# Fitting a minibinder to a C-type lectin domain

An arginine in one of the target's loops offers a binder both a charged tip to pair with and a long stem to lean against. Around it, the site takes in hydrophobic side chains, a glutamate-rich helix and a strand lined with leucines. The target is a C-type lectin domain-containing protein from Percomorphaceae, and the binder is a 70-residue minibinder with one strand and three helices.

Target sequence: MEQTSRRILLLLSLSATFAKYVYINEGKSWTNAQGYCREHYTDLAPVSHEYDFKRVQLVPGTTAKYLWIGLVRNSTDHEKWTWSGGGQVSTFFWNENQPGNGPEDGHGQIRDNKWHNAMGTDESTFLCYKAVVVRVRKTWEEALEHCREHHGDLASVASDTETLLMRKELGKDKTTARVWTGLRFLAGDWLWVDRQPLSYEAWGPGGRPECPQVSRKCGVLRVTGGNDGEWEAFDCAERLHFICY

Starting binder: MFLEVDEEEFEFLKEAGEAMVNELGNSPKVIEERKKRLREILRKNGYEDVSDAKAILILMDAYLLYKRSQ

This is the structural model for those sequences.
């Protein structure tokens, strides 16, 4: 007897989302690009992890183009670089023989998975970072569905700079004291639902929960109470505001 | 990703995902057995070398997709 004659086709969305990046196909100086991103989105994008280069490659129109990103040379120590959204750059992805030239080439671009430096007065297309705070209380699962339906995904937090950028958006209006992120405990590990590698961690006191209580398998970012930007395991059924890309 | 599965495989994806999300029978041994079975299904569909993290998220996503269709 043959095995069942019926086959079920499942469409599962497992692609990395690029929704945290917005490509602007207009030539602007670095400073004018930064102003545009700060006005319309969050800031010029930090692109500082190999996984994030893969996300940029998925953004339509970016292939083989130089794009301004939030990378800028420190004004008092020209060997150091900072992100437009805050924080000092600690990991570098410079193209071969870069950064080059003197301090006047003090702004960063991305092309083909590498950083390049250029003079900030040059006009270039650019990449904004976008984080969206949704100020409607939902459970973690409902928040995930909302982000995937209306945006890209429930946000991951991959660096100090991304934490600062999210806090900037959270500070624009009142939120719940904690907000949902894409952090979830599954099968013995904490994971980002958008598939961001969990290499950056910002857990509050007590550190990473190795055996979280059954109800506390979802991750929040703290907004108030003096522990802004720290992560905490929280009851997935609670109704909180949340961050999408 | 497109997965073509029979009814038995579909029931596995649903049950494994539900158990994982709702903390039902999630011993390390059972988790490893579910990952192994999932990788067999993925291989039949042309997806190889899936990391543990990706496999876990596939189970969650399959369950949530099913739950939404109810």
């Amino acid at each position: 007897m043959e095995q069942t004659s019926r086959r079920i086709l499942l469409l599962l969305s497992l692609s990395a989302t690029f929704a945290k990046y917005v490509y602007i196909n207009e030539g602007k100086s670095w400073t004018n690009a930064q102003g545009y991103c700060r006005e319309h989105y969050t800031d010029l994008a930090p692109v500082s992890h190999e996984y994030d280069f893969k996300r940029v490659q998925l953004v339509p129109g970016t292939t083989a183009k130089y794009l301004w990103i939030g990378l800028v040379r420190n004004s008092t120590d020209h060997e150091k670089w900072t992100w437009s959204g805050g924080g000092q750059v600690s990991t570098f992805f410079w193209n071969e023989n870069q950064p080059g030239n003197g301090p006047e080439d003090g702004h960063g671009q991305i092309r083909d998975n590498k950083w390049h430096n250029a003079m900030g007065t040059d006009e270039s297309t650019f990449l904004c970072y976008k984080a969206v705070v949704v100020r409607v209380r939902k459970t973690w699962e409902e928040a995930l569905e909302h982000c995937r339906e209306h945006h890209g995904d429930l946000a991951s937090v991959a660096s100090d700079t991304e934490t600062l950028l999210m806090r900037k958006e959270l500070g624009k209006d009142k939120t719940t004291a904690r907000v949902w992120t894409g952090l979830r405990f599954l099968a013995g590990d904490w994971l980002w639902v958008d598939r961001q590698p969990l290499s950056y961690e910002a857990w509050g006191p007590g550190g990473r929960p190795e055996c979280p209580q059954v109800s506390r398998k979802c991750g929040v970012l703290r907004v108030t109470g003096g522990n802004d930007g720290e992560w905490e395991a929280f009851d997935c059924a609670e109704r909180l505001h949340f961050i999408c890309y | 990703m497109f997965l073509e599965v029979d009814e038995e495989e579909f029931e596995f994806l649903k049950e494994a995902g539900e158990a994982m999300v709702n903390e039902l029978g999630n011993s390390p041994k059972v988790i490893e057995e579910r990952k192994k079975r999932l990788r067999e299904i993925l291989r039949k569909n042309g997806y190889e070398d899936v990391s543990d993290a990706k496999a876990i998220l596939i189970l969650m996503d399959a369950y949530l997709l099913y739950k939404r269709s109810q």

Every interface here is a computed model, and every effect on binding is predicted from it rather than measured. Each design edits the template, meaning the best binder so far, and is compared with it.

## Along the target's leucine-rich strand

Changing tyrosine 47 to valine and alanine 62 to leucine gives a better predicted binder, which becomes the template. Loop position 47 makes no lasting target contact either way. In the third helix, Ala62 only grazes target Leu12, whereas the longer leucine rests against target Leu10. The binder's strand also shifts its backbone pairing along the target's. Extra hydrophobic packing may explain the gain, but neither edit is tested alone.

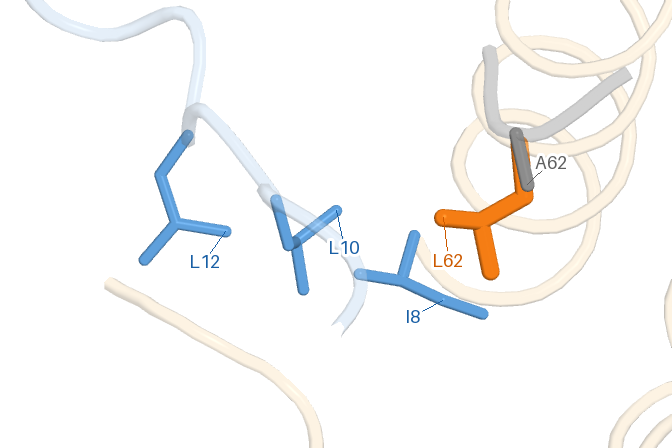
Alanine 62 to leucine, with the old side chain in gray, the new one in orange, and target Ile8, Leu10 and Leu12 in blue. These views use one predicted model apiece and draw its polar contacts as dashes; the text goes by what most predictions agree on, which may be fewer bonds.

With glutamate 4 to leucine and glutamate 23 to aspartate, predicted affinity is higher, and both edits are kept. On the binder's strand, position 4 gives up a salt bridge to target Arg7 but still lies against it and now reaches target Leu9. Loop residue 23 goes from touching target Lys217 to forming a salt bridge with it. Binder Met1 also regains its backbone hydrogen bond with target Leu12, so the gain has several possible sources.

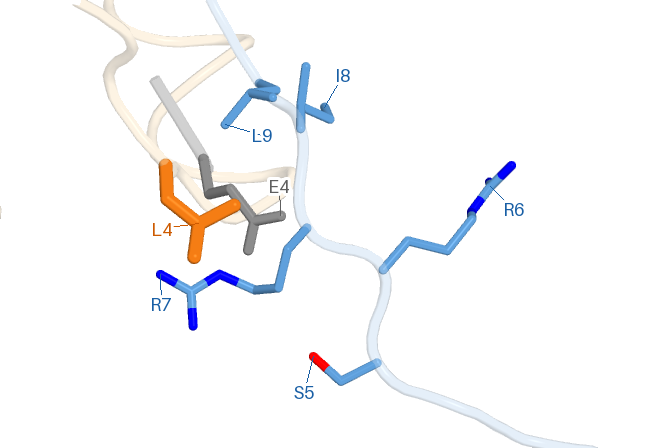
Glutamate 4 to leucine, beside target Arg7, Ile8 and Leu9.

Isoleucine 58 to valine leaves predicted affinity about the same, so the template stands. This third-helix isoleucine touches target Leu12 and Leu14. Valine, a carbon smaller, keeps only Leu12, which suggests that the reach to Leu14 adds little.

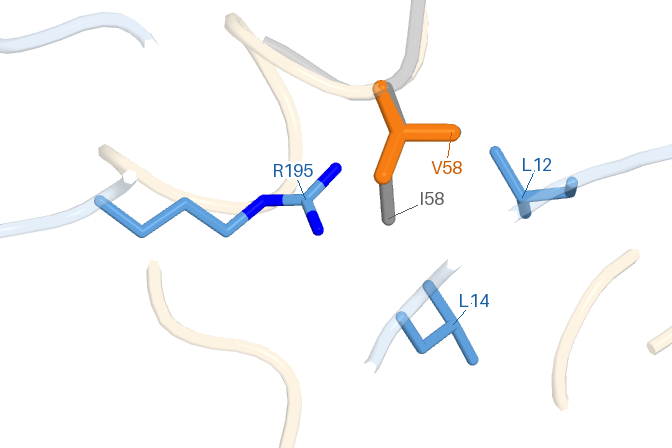
Isoleucine 58 to valine, with target Leu12, Leu14 and Arg195.

Phenylalanine 10 to methionine makes a comparable predicted binder and is not adopted. From the first helix, either side chain settles against target Ile8 and Leu10. A flexible hydrophobic chain seems to serve these aliphatic partners as well as a ring.

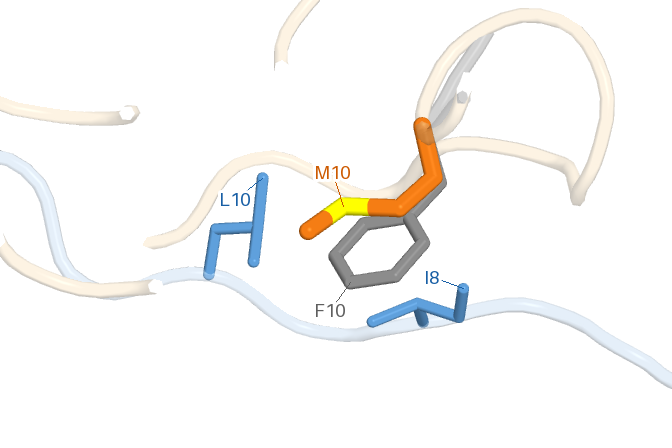
Phenylalanine 10 to methionine, next to target Ile8 and Leu10.

## The binder's third helix and its neighbors

A design combining leucine 57 to lysine with leucine 65 to tyrosine is a far poorer predicted binder and is set aside. In the template, Leu57 nestles against target Leu191 and Arg195, while Leu65 just brushes target Leu11. The edited binder cannot be placed reliably, so its contacts are unknown. A positive charge between a leucine and an arginine is a plausible problem, though the tyrosine may contribute.

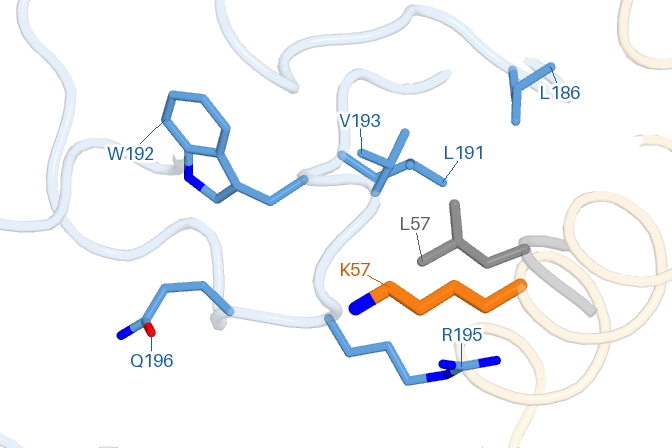
Leucine 57 to lysine, with target Leu191, Val193 and Arg195.

Predicted affinity is lower with phenylalanine 2 to tryptophan and leucine 64 to lysine, and neither is kept. The larger ring retains target Leu9 and Leu11 and adds Leu10. Where Leu64 rests against target Glu141, lysine forms a salt bridge with it and touches target Leu144. However, binder Lys67 loses its own bridge to Glu141, and binder Arg68 leaves target Glu145. The new charge pair may simply displace an existing one, although the tryptophan could share the blame.

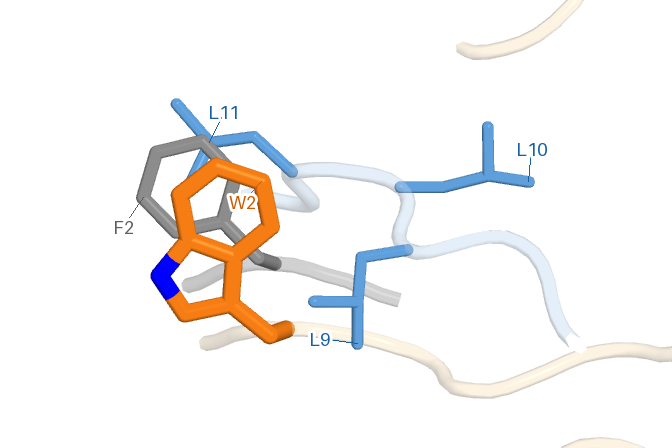
Phenylalanine 2 to tryptophan, alongside target Leu9, Leu10 and Leu11.

Isoleucine 31 to leucine, together with aspartate 61 to glutamine, yields a poorer predicted binder, leaving the template in place. Position 31, in the second helix, touches target Ala187 either way. Asp61 forms salt bridges with target Arg148 and Arg195, whereas neutral glutamine instead meets target Leu12 and hydrogen bonds to the backbone of Ser13. The lost charge pairing is a likely cost, though this design does not isolate it.

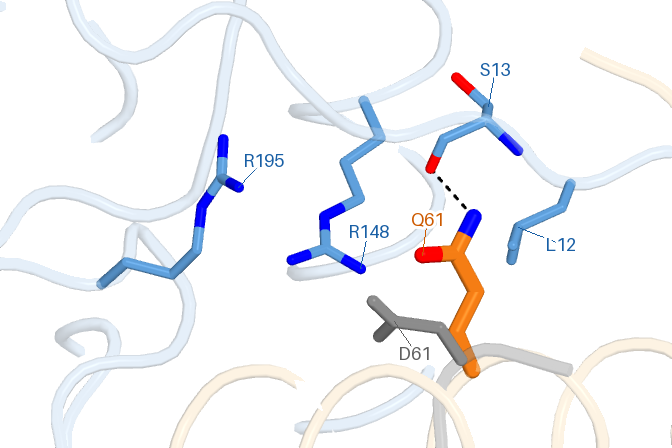
Aspartate 61 to glutamine, among target Leu12, Ser13, Arg148 and Arg195.

Lysine 54 to asparagine raises predicted affinity and joins the template. The lysine, in the third helix, has no consistent partner, and asparagine only skims target Arg195, so direct contacts explain little. One reading is that removing a positive charge near that arginine eases repulsion.

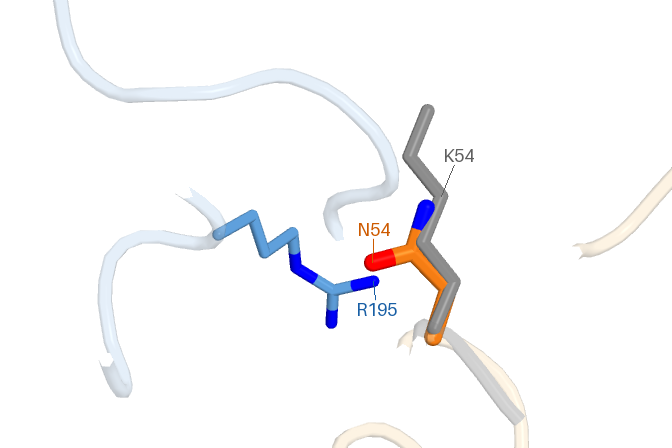
Lysine 54 to asparagine, near target Arg195.

## The binder's strand and first helix

Returning leucine 4 to glutamate makes no appreciable difference to predicted affinity, and leucine stays. Packing against target Arg7 gives way to a salt bridge with it, while contacts elsewhere slip, including binder Phe10 with target Leu10. The arginine apparently accepts either a hydrophobic or an acidic neighbor.

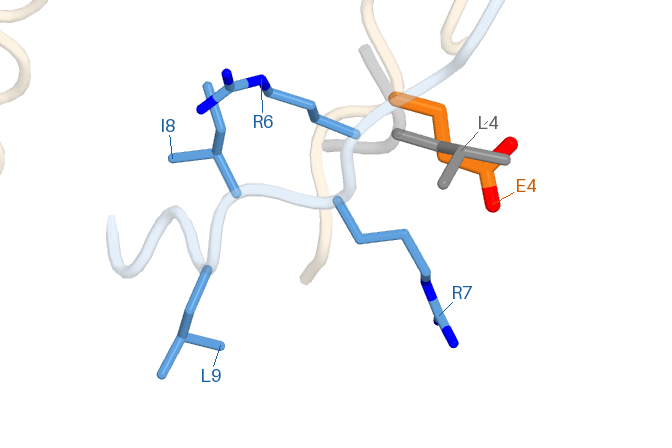
Leucine 4 to glutamate, with target Arg6, Arg7, Ile8 and Leu9.

Phenylalanine 10 to tyrosine plus asparagine 54 to tyrosine produces a poorer predicted binder, and both edits are dropped. Tyr10 keeps the contacts with target Ile8 and Leu10, and Tyr54 presses more fully on target Arg195 than asparagine does. Some contacts appear elsewhere, but binder Leu3 loses target Leu12, and binder Val47 and Ile58 lose target Leu14. A hydroxyl among hydrophobic groups, or extra bulk at 54, might disturb the fit.

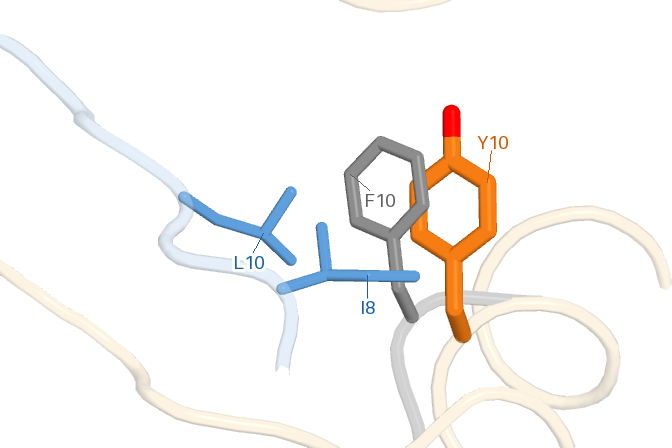
Phenylalanine 10 to tyrosine, against target Ile8 and Leu10.

## The patch around target Leu191

Predicted affinity holds steady with arginine 37 to histidine and isoleucine 56 to lysine, so the template is unchanged. Position 37, in the second helix, has no stable target contact in either form. Like isoleucine, Lys56 lies across target Leu186, Ala187 and Leu191. It adds hydrogen bonds to the backbone of the first two and a salt bridge to target Asp189. These may only repay the cost of drawing a charge out of water.

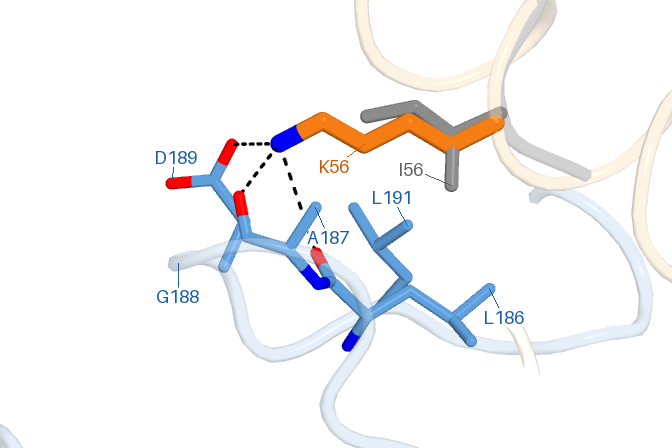
Isoleucine 56 to lysine, with target Leu186, Ala187, Asp189 and Leu191.

Pairing leucine 57 to phenylalanine with isoleucine 58 to valine makes predicted affinity far lower, and the design is discarded. The ring keeps leucine's partners, target Leu191, Val193 and Arg195, and adds Trp192. Val58 loses target Leu14 and scarcely reaches Leu12, and binder Arg68 loses its salt bridge to target Glu145. Since valine alone is tolerated in an earlier template, suspicion falls on phenylalanine, which may be too bulky to let the helix seat well.

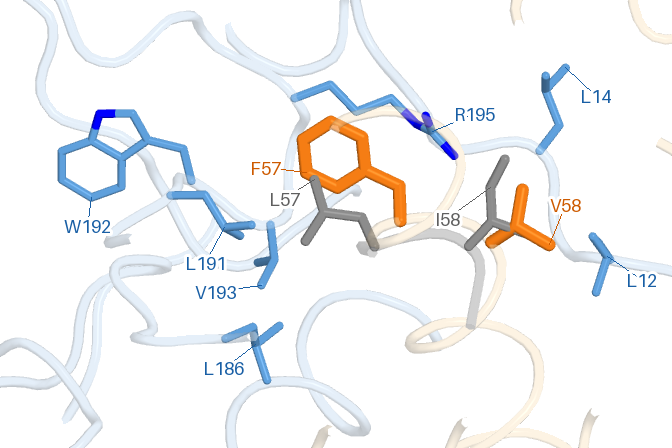
Leucine 57 to phenylalanine and isoleucine 58 to valine, with target Leu12, Leu14, Leu191, Trp192, Val193 and Arg195.

## Target arginines and the glutamate-rich helix

Leucine 4 to glutamate, this time with asparagine 54 to aspartate, gives an equivalent predicted binder that is not carried forward. Position 4 trades its packing on target Arg7 for a glancing contact with Ile8. Aspartate, like asparagine, hardly touches target Arg195, so the opposite charges do not form a salt bridge here.

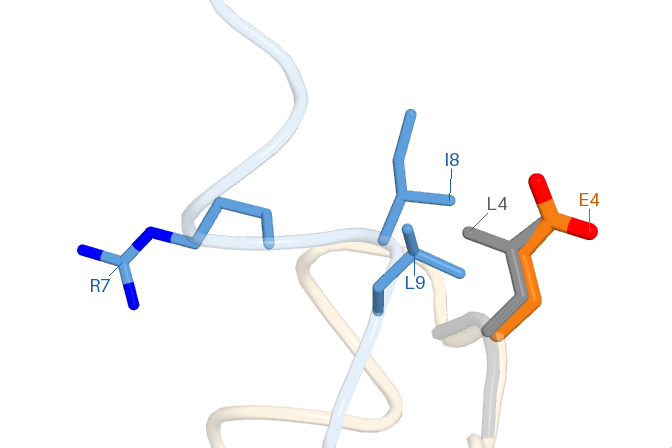
Leucine 4 to glutamate, beside target Arg7, Ile8 and Leu9.

After glutamate 7 to tyrosine and arginine 68 to histidine, predicted affinity is much the same, and the template stays. Glu7 in the first helix forms a salt bridge with target Arg6, and Arg68 in the third pairs with target Glu145 and Glu149. Their replacements make only light contact. These bridges may contribute little, as is common when water competes for surface charges.

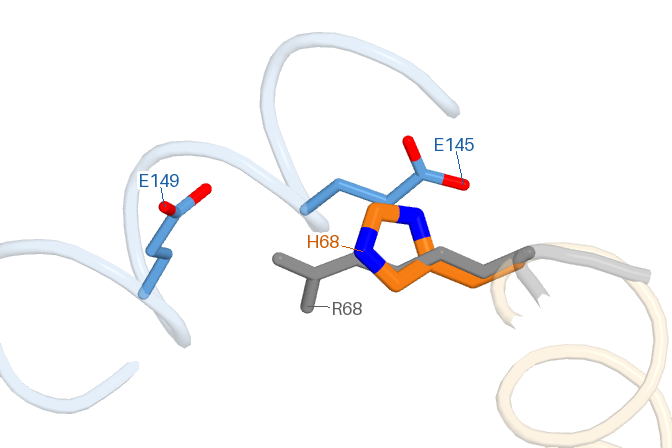
Arginine 68 to histidine, facing target Glu145 and Glu149.

Leucine 64 to alanine makes a far poorer predicted binder, so leucine is retained. Leucine lies against target Glu141, while alanine makes no sustained contact, and binder Val21 also loses its backbone hydrogen bond to target Arg184. As the sole edit, it accounts for the drop. Leucine probably covers the glutamate's carbon stem and helps hold the binder in position.

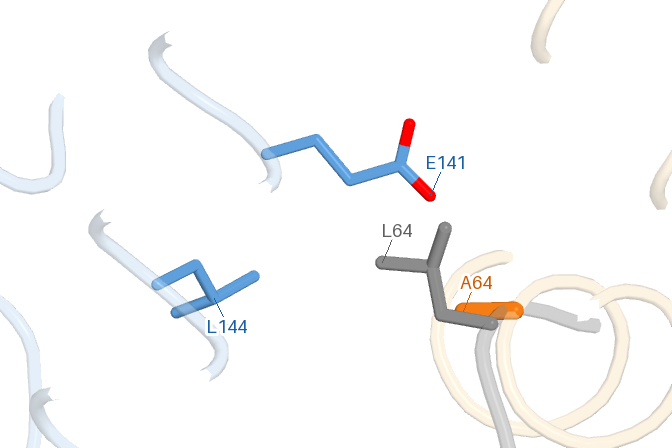
Leucine 64 to alanine, with target Glu141 and Leu144.

Aspartate 6 to leucine and glutamate 7 to leucine together leave predicted affinity essentially level and are not kept. Loop position 6 only brushes the target around Arg6, before and after. Position 7 exchanges its salt bridge and packing with that arginine for a backbone-to-backbone hydrogen bond, again suggesting that the bridge is replaceable.

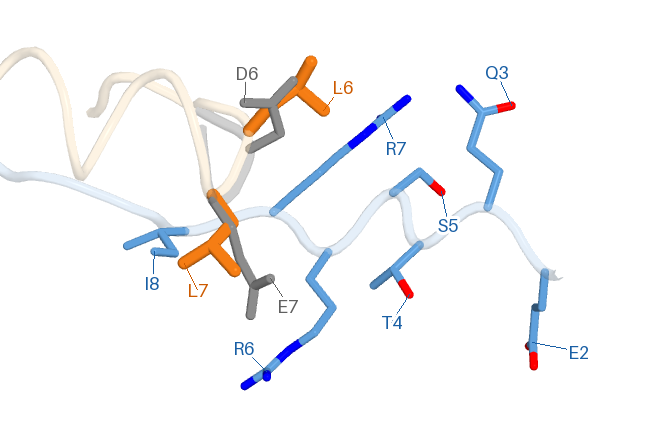
Aspartate 6 to leucine and glutamate 7 to leucine, near target Ser5, Arg6, Arg7 and Ile8.

## The whole interface

The best design overall carries five edits: glutamate 4 to leucine, glutamate 23 to aspartate, tyrosine 47 to valine, lysine 54 to asparagine and alanine 62 to leucine. It is a far better predicted binder than the start, and its interface is modelled with confidence.

Its sequence: MFLLVDEEEFEFLKEAGEAMVNDLGNSPKVIEERKKRLREILRKNGVEDVSDANAILILMDLYLLYKRSQ

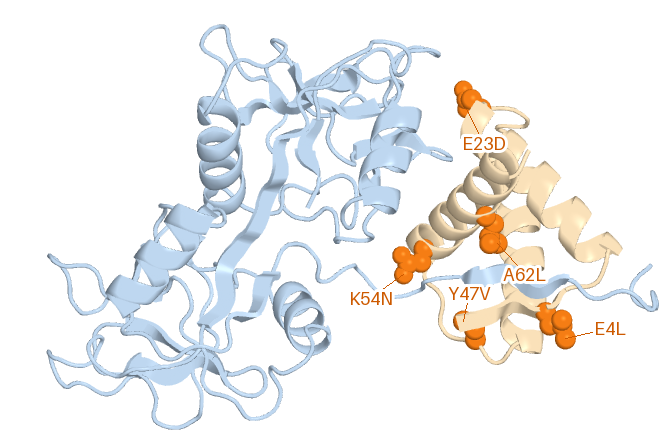
The final complex, with the target in pale blue, the binder in pale orange and side chains that differ from the start as orange spheres.

The predictions favor a binder whose strand pairs with the target's through the backbone of binder residues 1, 3 and 5, while hydrophobic side chains at 2, 10, 58 and 62 cover the target from Ile8 to Leu14. Methionine at 10 or valine at 58 is tolerated on its own.

The clearest preferences lie on the binder's third helix: leucine at 57 against target Leu191, Val193 and Arg195, leucine at 64 against target Glu141, and probably aspartate at 61 to pair with target Arg148 and Arg195. Position 54 suits asparagine or aspartate, while 4, 6, 7, 56 and 68 accept quite different chemistry. The predictions argue against alanine at 64 and lysine at 54. Less directly, through paired edits, they also discourage lysine or phenylalanine at 57, lysine at 64 and removing the charge at 61.